An asparagine on one of the target's helices sits at the center of this site, where the starting nanobody reaches it from both CDR1 and CDR3. The target is a DUF413 domain-containing protein from Zooshikella, possibly just one domain of it.

Target: MSTATLSQSFNTVKRFFDDVHFPYGFQRSGFFSIRESNTLTSIGDALKALSEGSREPQSDEETNFVRVVRGEAAPSTFVEKTWMKYLNKINMEDAYTAVYFDED

Starting nanobody: EVQLVESGGGLVQPGGSLRLSCAASGGTFIAYVMGWFRQAPGKEREFVAAIGWLDGDTAYADSVKGRFTISADNSKNTAYLQMNSLKPEDTAVYYCAKIFLGKKADWGQGTLVTVSS

Predicted complex (target, then binder):
Amino acid sequence: MSTATLSQSFNTVKRFFDDVHFPYGFQRSGFFSIRESNTLTSIGDALKALSEGSREPQSDEETNFVRVVRGEAAPSTFVEKTWMKYLNKINMEDAYTAVYFDED
Amino acid sequence: EVQLVESGGGLVQPGGSLRLSCAASGGTFIAYVMGWFRQAPGKEREFVAAIGWLDGDTAYADSVKGRFTISADNSKNTAYLQMNSLKPEDTAVYYCAKIFLGKKADWGQGTLVTVSS
Repeated sequence: MSTATLSQSFNTVKRFFDDVHFPYGFQRSGFFSIRESNTLTSIGDALKALSEGSREPQSDEETNFVRVVRGEAAPSTFVEKTWMKYLNKINMEDAYTAVYFDED
Repeated sequence: EVQLVESGGGLVQPGGSLRLSCAASGGTFIAYVMGWFRQAPGKEREFVAAIGWLDGDTAYADSVKGRFTISADNSKNTAYLQMNSLKPEDTAVYYCAKIFLGKKADWGQGTLVTVSS
């Protein structure tokens, strides 16, 4: 049985980066711990897709994550807290430039 | 789908006050930012103030610092902009926006504020 088969939540093959907000990576920003940075890099693409609704939750962990992002539950796991910290940081930084965002 | 409704605009004399409201419905994400923006005739829309829904952190354009205060009432899903010491240059259509994931904004219809003697 492969390691990928044992991983039931937040599976993705694509590493996650945000060069706009963190041009030197998450860890070197000074804002995220090593563990937080690794979490964002390894599963952030899945977290983003779940947050946007383009990926449907497929496990209890993913379902609770979606509830947290929707404000239906408080963040409780490390993954949830890390993602909410990331979102809060980028959304506040981007407020000044929202007038230039694409519509919808 | 998020819907945003601004209210509270009107005509006021210089030095006066107004309180704008932005009621949100249809959206559920708690990590978003609610922002106020304004567009004066013949000018580009510009940032005024923002509040983070999760932590209550605030940001203001330099031109309104000390005069405007943004706040939120999460139980009513509403953001407020208290505008004091108004000046003619504050005359604009004021828009609220819900910002999520850095590049996506949902905009309200706007409310007109006119500051004139």

All structures here are modeled, so every effect on binding is a prediction, not a measurement. Numbering is sequential along each chain and follows no antibody scheme. Each step edits the nanobody's best design so far, called the parent.

## Step 1: CDR2 and CDR3

Problem: Is binding lost with G52S+I99F?

Solution: No, a large gain is predicted. Serine adds a hydrogen bond to target N88, while phenylalanine keeps isoleucine's contacts with target A95 and A98 and also reaches D94. Binder L101 gains target K48 and W83, though CDR1 loses some contacts. Neither edit can be credited alone, and both carry forward.

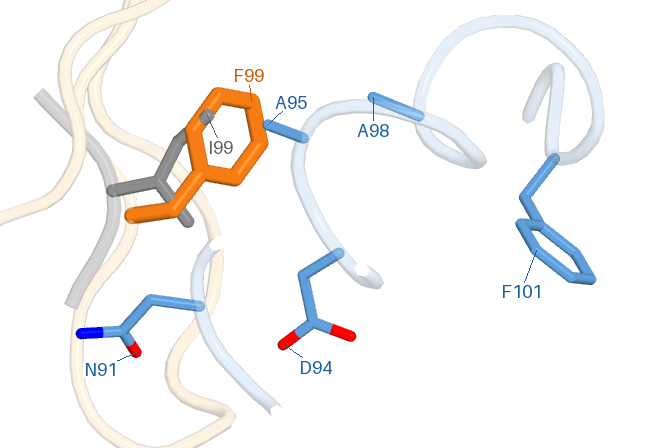
I99F near target D94, A95 and A98, with the old side chain gray, the new one orange and target residues blue. Only one of the repeated predictions is pictured each time, with dashes for its possible hydrogen bonds; the text follows the consensus of the predictions, so the two can differ.

## Step 2: Tyrosine and arginine

Problem: Would S52Y+K103R hurt how this binder sticks to the target?

Solution: No, the model shows no real effect. Tyrosine trades the hydrogen bond with target N88 for one to the M84 backbone and lies against L87 and N88. Binder D57 now bonds to N88, perhaps compensating, while arginine loosens the contact with target E52. The parent stays.

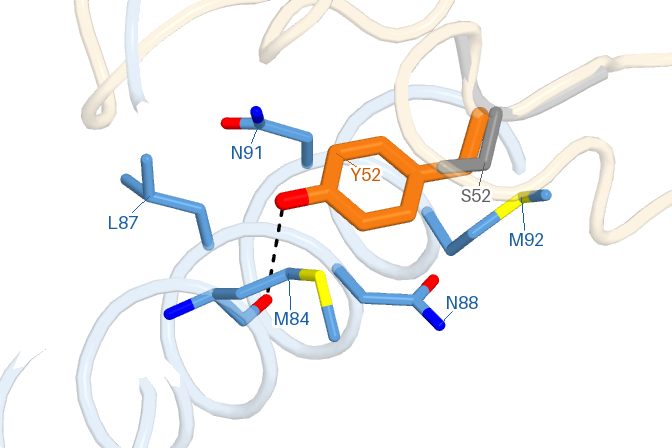
S52Y beside target M84, L87 and N88.

## Step 3: Position 55

Problem: Is the D55L variant predicted to be a stronger binder than the parent, or a weaker one?

Solution: A stronger one, by prediction. The CDR2 aspartate only grazes target N88 in the parent, whereas leucine rests against it. Binder D57 gains a hydrogen bond to N88, and binder A31 and L54 meet target M84 and G71, respectively. Replacing a poorly paired charge with a nonpolar surface may help the loop settle. D55L carries forward.

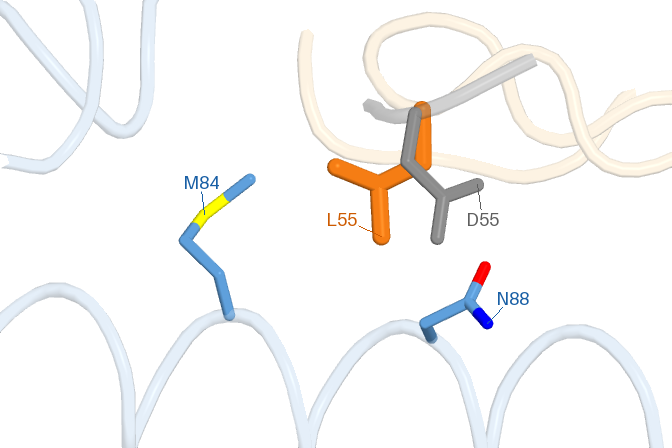
D55L beside target M84 and N88.

## Step 4: Position 101

Problem: Would the L101R variant outcompete the parent for the target?

Solution: No, it is expected to lose by a wide margin. This CDR3 leucine nestles among target K48, E52, W83 and L87. Arginine forms a salt bridge with E52 and keeps the backbone hydrogen bond to N91, but gives up K48 and W83. The charge pair apparently cannot repay the lost nonpolar fit.

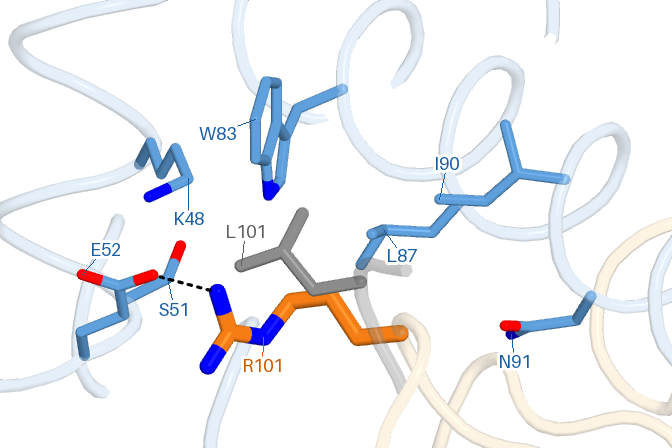
L101R among target K48, E52, W83 and L87.

## Step 5: CDR1 and CDR3

Problem: Is binding preserved in the V33Y+F100N+G102M variant?

Solution: No, it is predicted to fall sharply. In the parent, binder V33 touches target N91 and M92, and binder F100 touches target S51. Enlarging positions 33 and 102 could crowd the helix, and asparagine removes an aromatic surface, but the variant has no reliable pose to reveal the cause.

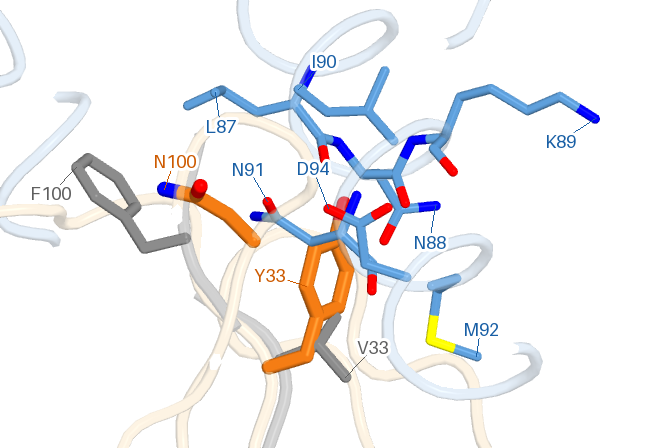
V33Y and F100N, laid onto the parent's pose, near target L87, N91 and M92.

## Step 6: Position 32

Problem: Is Y32W worth synthesizing if my goal is higher predicted affinity?

Solution: Probably not; predicted binding looks unchanged. Either ring at this CDR1 position only brushes target N91, so the larger one seems to add nothing. The parent stays.

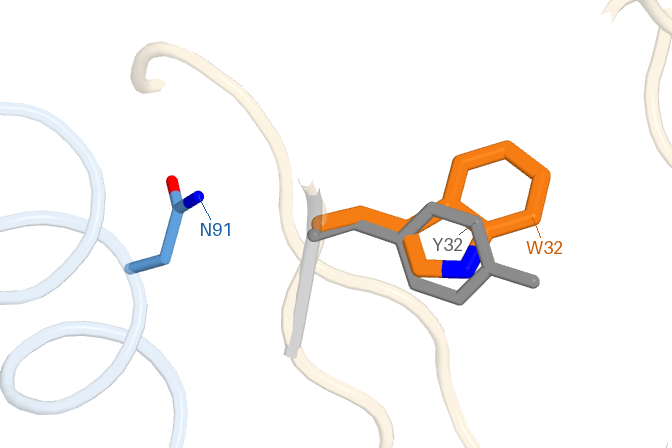
Y32W near target N91.

## Step 7: CDR1 and CDR2

Problem: Is binding lost with F29I+S52V+D57Q?

Solution: Yes, modeled binding declines steeply. Position 29 loses the contacts it makes in the parent with target S51 and E52. Valine touches target N88 but has no hydroxyl to bond with it, and glutamine also lets go of N88. Losing both hydrogen bonds is a plausible cause.

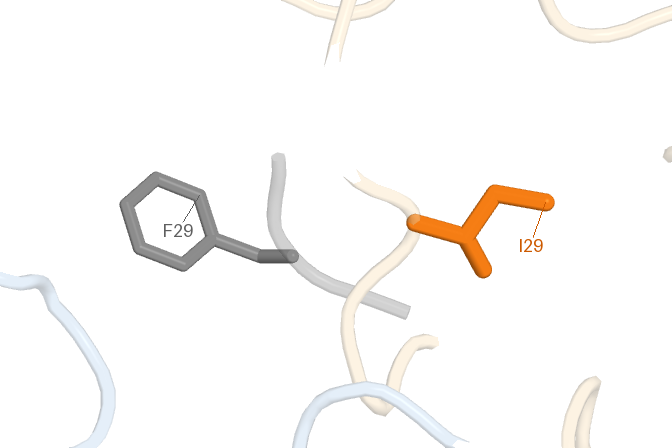
F29I, with the old binder laid onto the new pose and no target residue close enough to draw.

## Step 8: Positions 29, 30 and 57

Problem: Would F29S+I30G+D57N hurt how this binder sticks to the target?

Solution: No, it should actually help, according to the model. The smaller CDR1 residues give up close contact with target S51, E52 and R70. Asparagine keeps the hydrogen bond to target N88 without a charge, and binder F100 gains target V69. Trimming CDR1 may make room for CDR3, though no edit is isolated. All three carry forward.

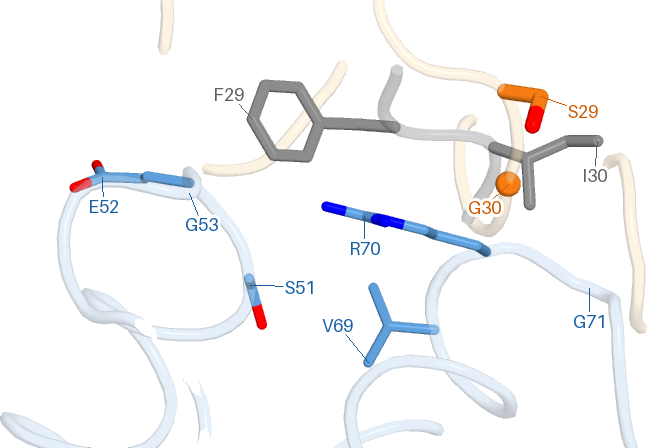
F29S and I30G near target S51, E52, V69 and R70.

## Step 9: Position 52

Problem: Which better describes the modeled S52R variant, a stronger binder than the parent or a weaker one?

Solution: A weaker one, as computed. Arginine lies along target N88 and M92 but loses serine's hydrogen bond, and binder L54 and L55 slip off target M84 and N88. Size alone is an unlikely explanation, since tyrosine, which makes its own hydrogen bond, is tolerated in step 2.

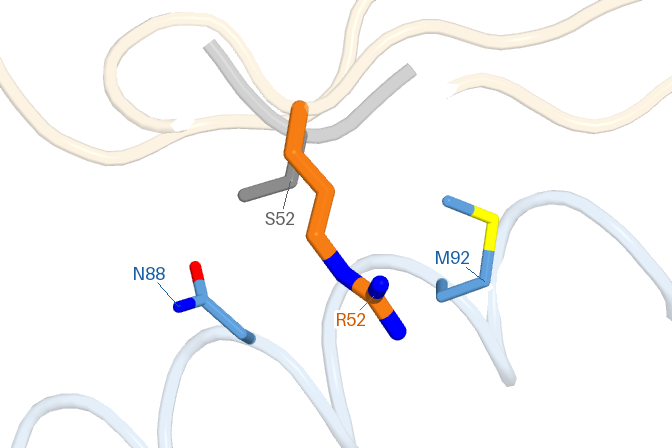
S52R beside target N88 and M92.

## Step 10: The CDR3 rings

Problem: Would F99Y+F100W outcompete the parent?

Solution: No, it is predicted to lose. Both rings keep their partners, and tryptophan adds target L87. However, binder L101 loses L87 and binder F37 loses target V99, suggesting that the extra bulk unsettles other contacts.

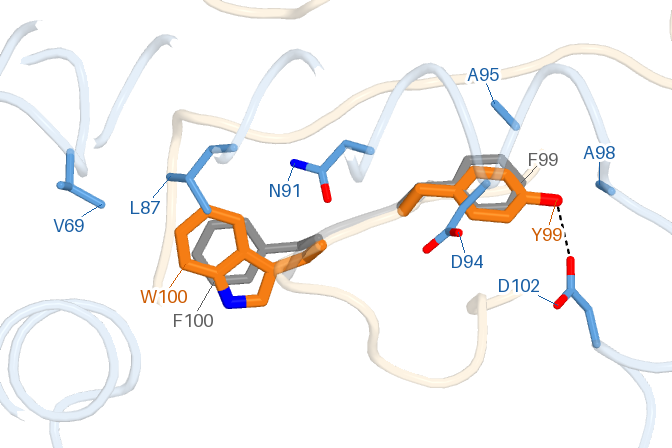
F99Y and F100W near target V69, L87, D94 and A98.

## Step 11: Leucine and phenylalanine

Problem: Is binding preserved with L55F+F100L?

Solution: No, predicted binding is reduced. The ring at 55 reaches target M84, but binder L54 loses that contact. Leucine at 100 leaves target S51 and V69, and CDR3 also gives up a contact each at target K48 and E52. Either edit could be responsible.

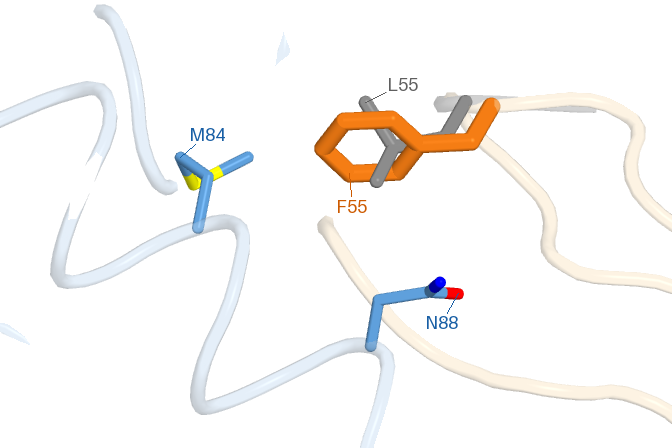
L55F beside target M84 and N88.

## Step 12: Positions 30, 99 and 103

Problem: Is G30I+F99V+K103R worth making if I want a gain in predicted binding?

Solution: No, it is expected to bind far worse. New hydrogen bonds join position 30 to the target V69 backbone and position 103 to target D94. Yet valine falls short of target A98, and binder F100 loses target S51 and V69. The added bonds seem not to offset the poorer CDR3 fit.

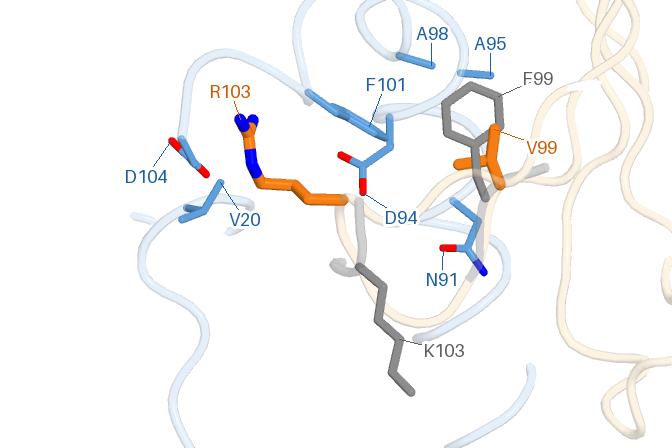
F99V and K103R near target D94, A95, A98 and F101.

## Step 13: Glycine and leucine

Problem: Is binding lost with N57G+F99L?

Solution: Yes, a large decline is predicted. Glycine has no side chain to bond with target N88. Leucine retains target D94 but loses N91, A95 and A98, and binder F100 loses its partners too. Both CDR2 and CDR3 appear to loosen.

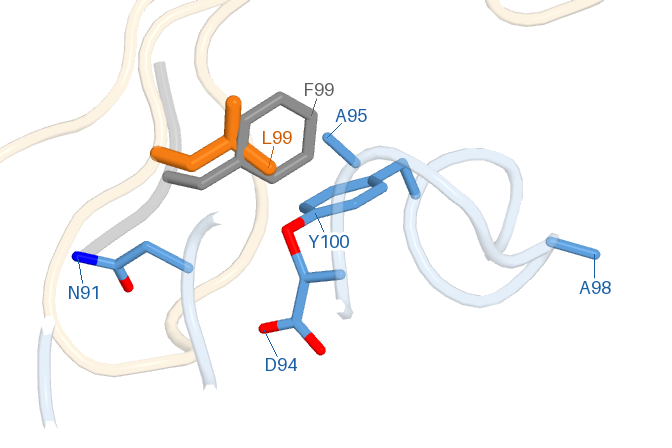
F99L near target N91, D94, A95 and A98.

## Step 14: Positions 29, 33 and 52

Problem: Would S29V+V33Q+S52I hurt how this binder sticks?

Solution: Yes, it is predicted to hurt badly. Isoleucine cannot make serine's hydrogen bond to target N88, and glutamine puts a longer, polar group where valine meets target N91 and M92. No dependable pose emerges, so these remain possible causes only.

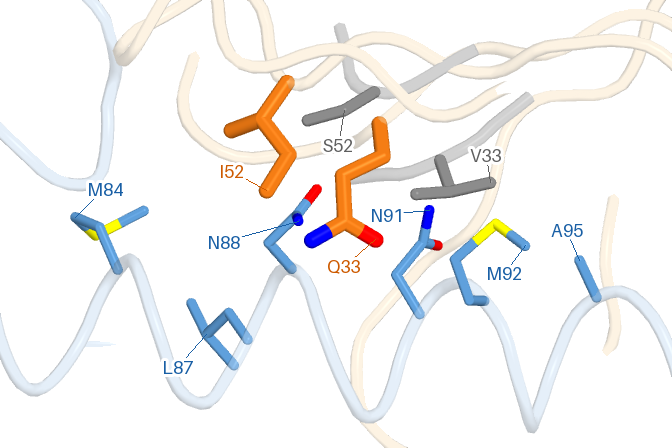
S52I and V33Q near target N88, N91 and M92.

## Step 15: Positions 52, 100 and 101

Problem: Is S52R+F100Y+L101G expected to be a stronger binder than the parent, or a weaker one?

Solution: Much weaker, by prediction, and its placement is uncertain. S52R is already unfavorable alone, and glycine removes the side chain that meets target W83 and L87. The effect of tyrosine cannot be separated from these.

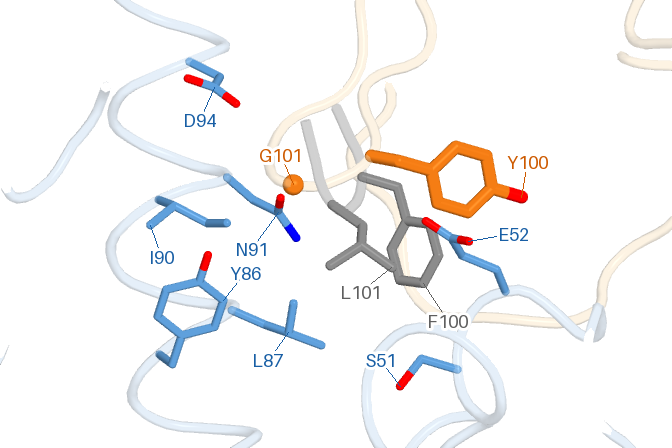
L101G and F100Y near target S51, E52, L87 and N91.

## Step 16: Histidine and asparagine

Problem: Would V33H+F100N outcompete the parent?

Solution: No, it is expected to lose heavily. Polar groups replace nonpolar ones facing target N91 and M92 on one side and S51 and V69 on the other. The model finds no convincing pose, so contacts cannot assign the blame.

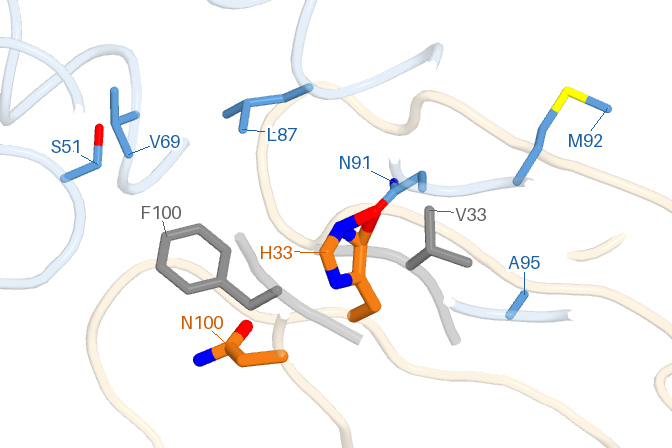
V33H and F100N near target S51, V69, N91 and M92.

## Step 17: Positions 57, 58 and 102

Problem: Is binding preserved with N57R+T58I+G102D?

Solution: No, it is greatly reduced in the model. Arginine loses the hydrogen bond to target N88, and isoleucine makes no lasting contact. Aspartate brings a negative charge close to target E52, where repulsion may add to the loss.

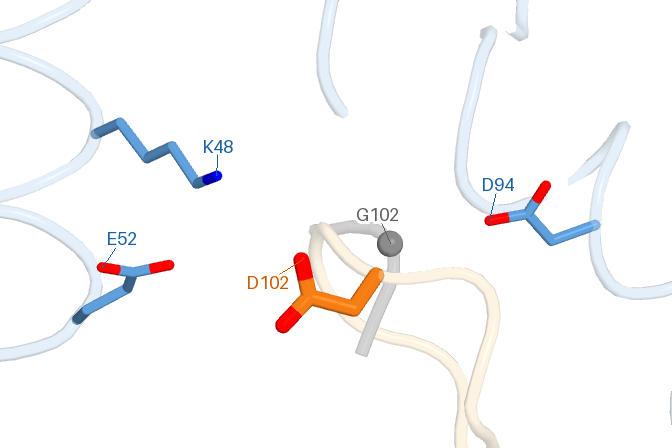
G102D near target K48, E52 and D94.

## What this target wants

The best design comes from step 8, carries F29S+I30G+G52S+D55L+D57N+I99F, and is predicted to bind far better than the start, with a confidently modeled interface.

Final nanobody: EVQLVESGGGLVQPGGSLRLSCAASGGTSGAYVMGWFRQAPGKEREFVAAISWLLGNTAYADSVKGRFTISADNSKNTAYLQMNSLKPEDTAVYYCAKFFLGKKADWGQGTLVTVSS

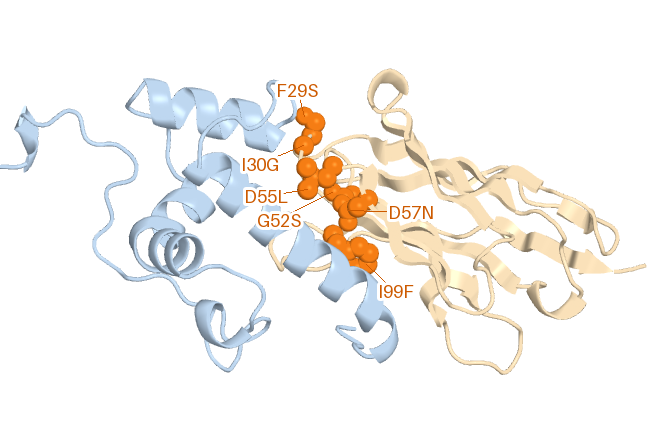
The whole final complex, with the target pale blue, the binder pale orange and side chains that differ from the start as orange spheres.

The predictions favor a nonpolar CDR3 core: F99 along target N91, D94, A95 and A98, F100 against target S51 and V69, and L101 among target K48, E52, W83 and L87. In CDR2 they favor short hydrogen-bonding side chains, S52 and N57, around target N88, with leucine at 55. CDR1 does well with small residues at 29 and 30 and with V33 against target N91 and M92. The backbones of binder A31 and L101 bond to target N91, while framework F37, R45, F47 and W107 cover the target's A95 to V99 stretch.

The clearest things to avoid are arginine at binder 52 or 101, each unfavorable alone. With less certainty, because the edits come in groups, the predictions also disfavor replacing either CDR3 phenylalanine, putting larger polar residues at 33, losing the hydrogen bond from 57, and placing an acid at 102 near target E52.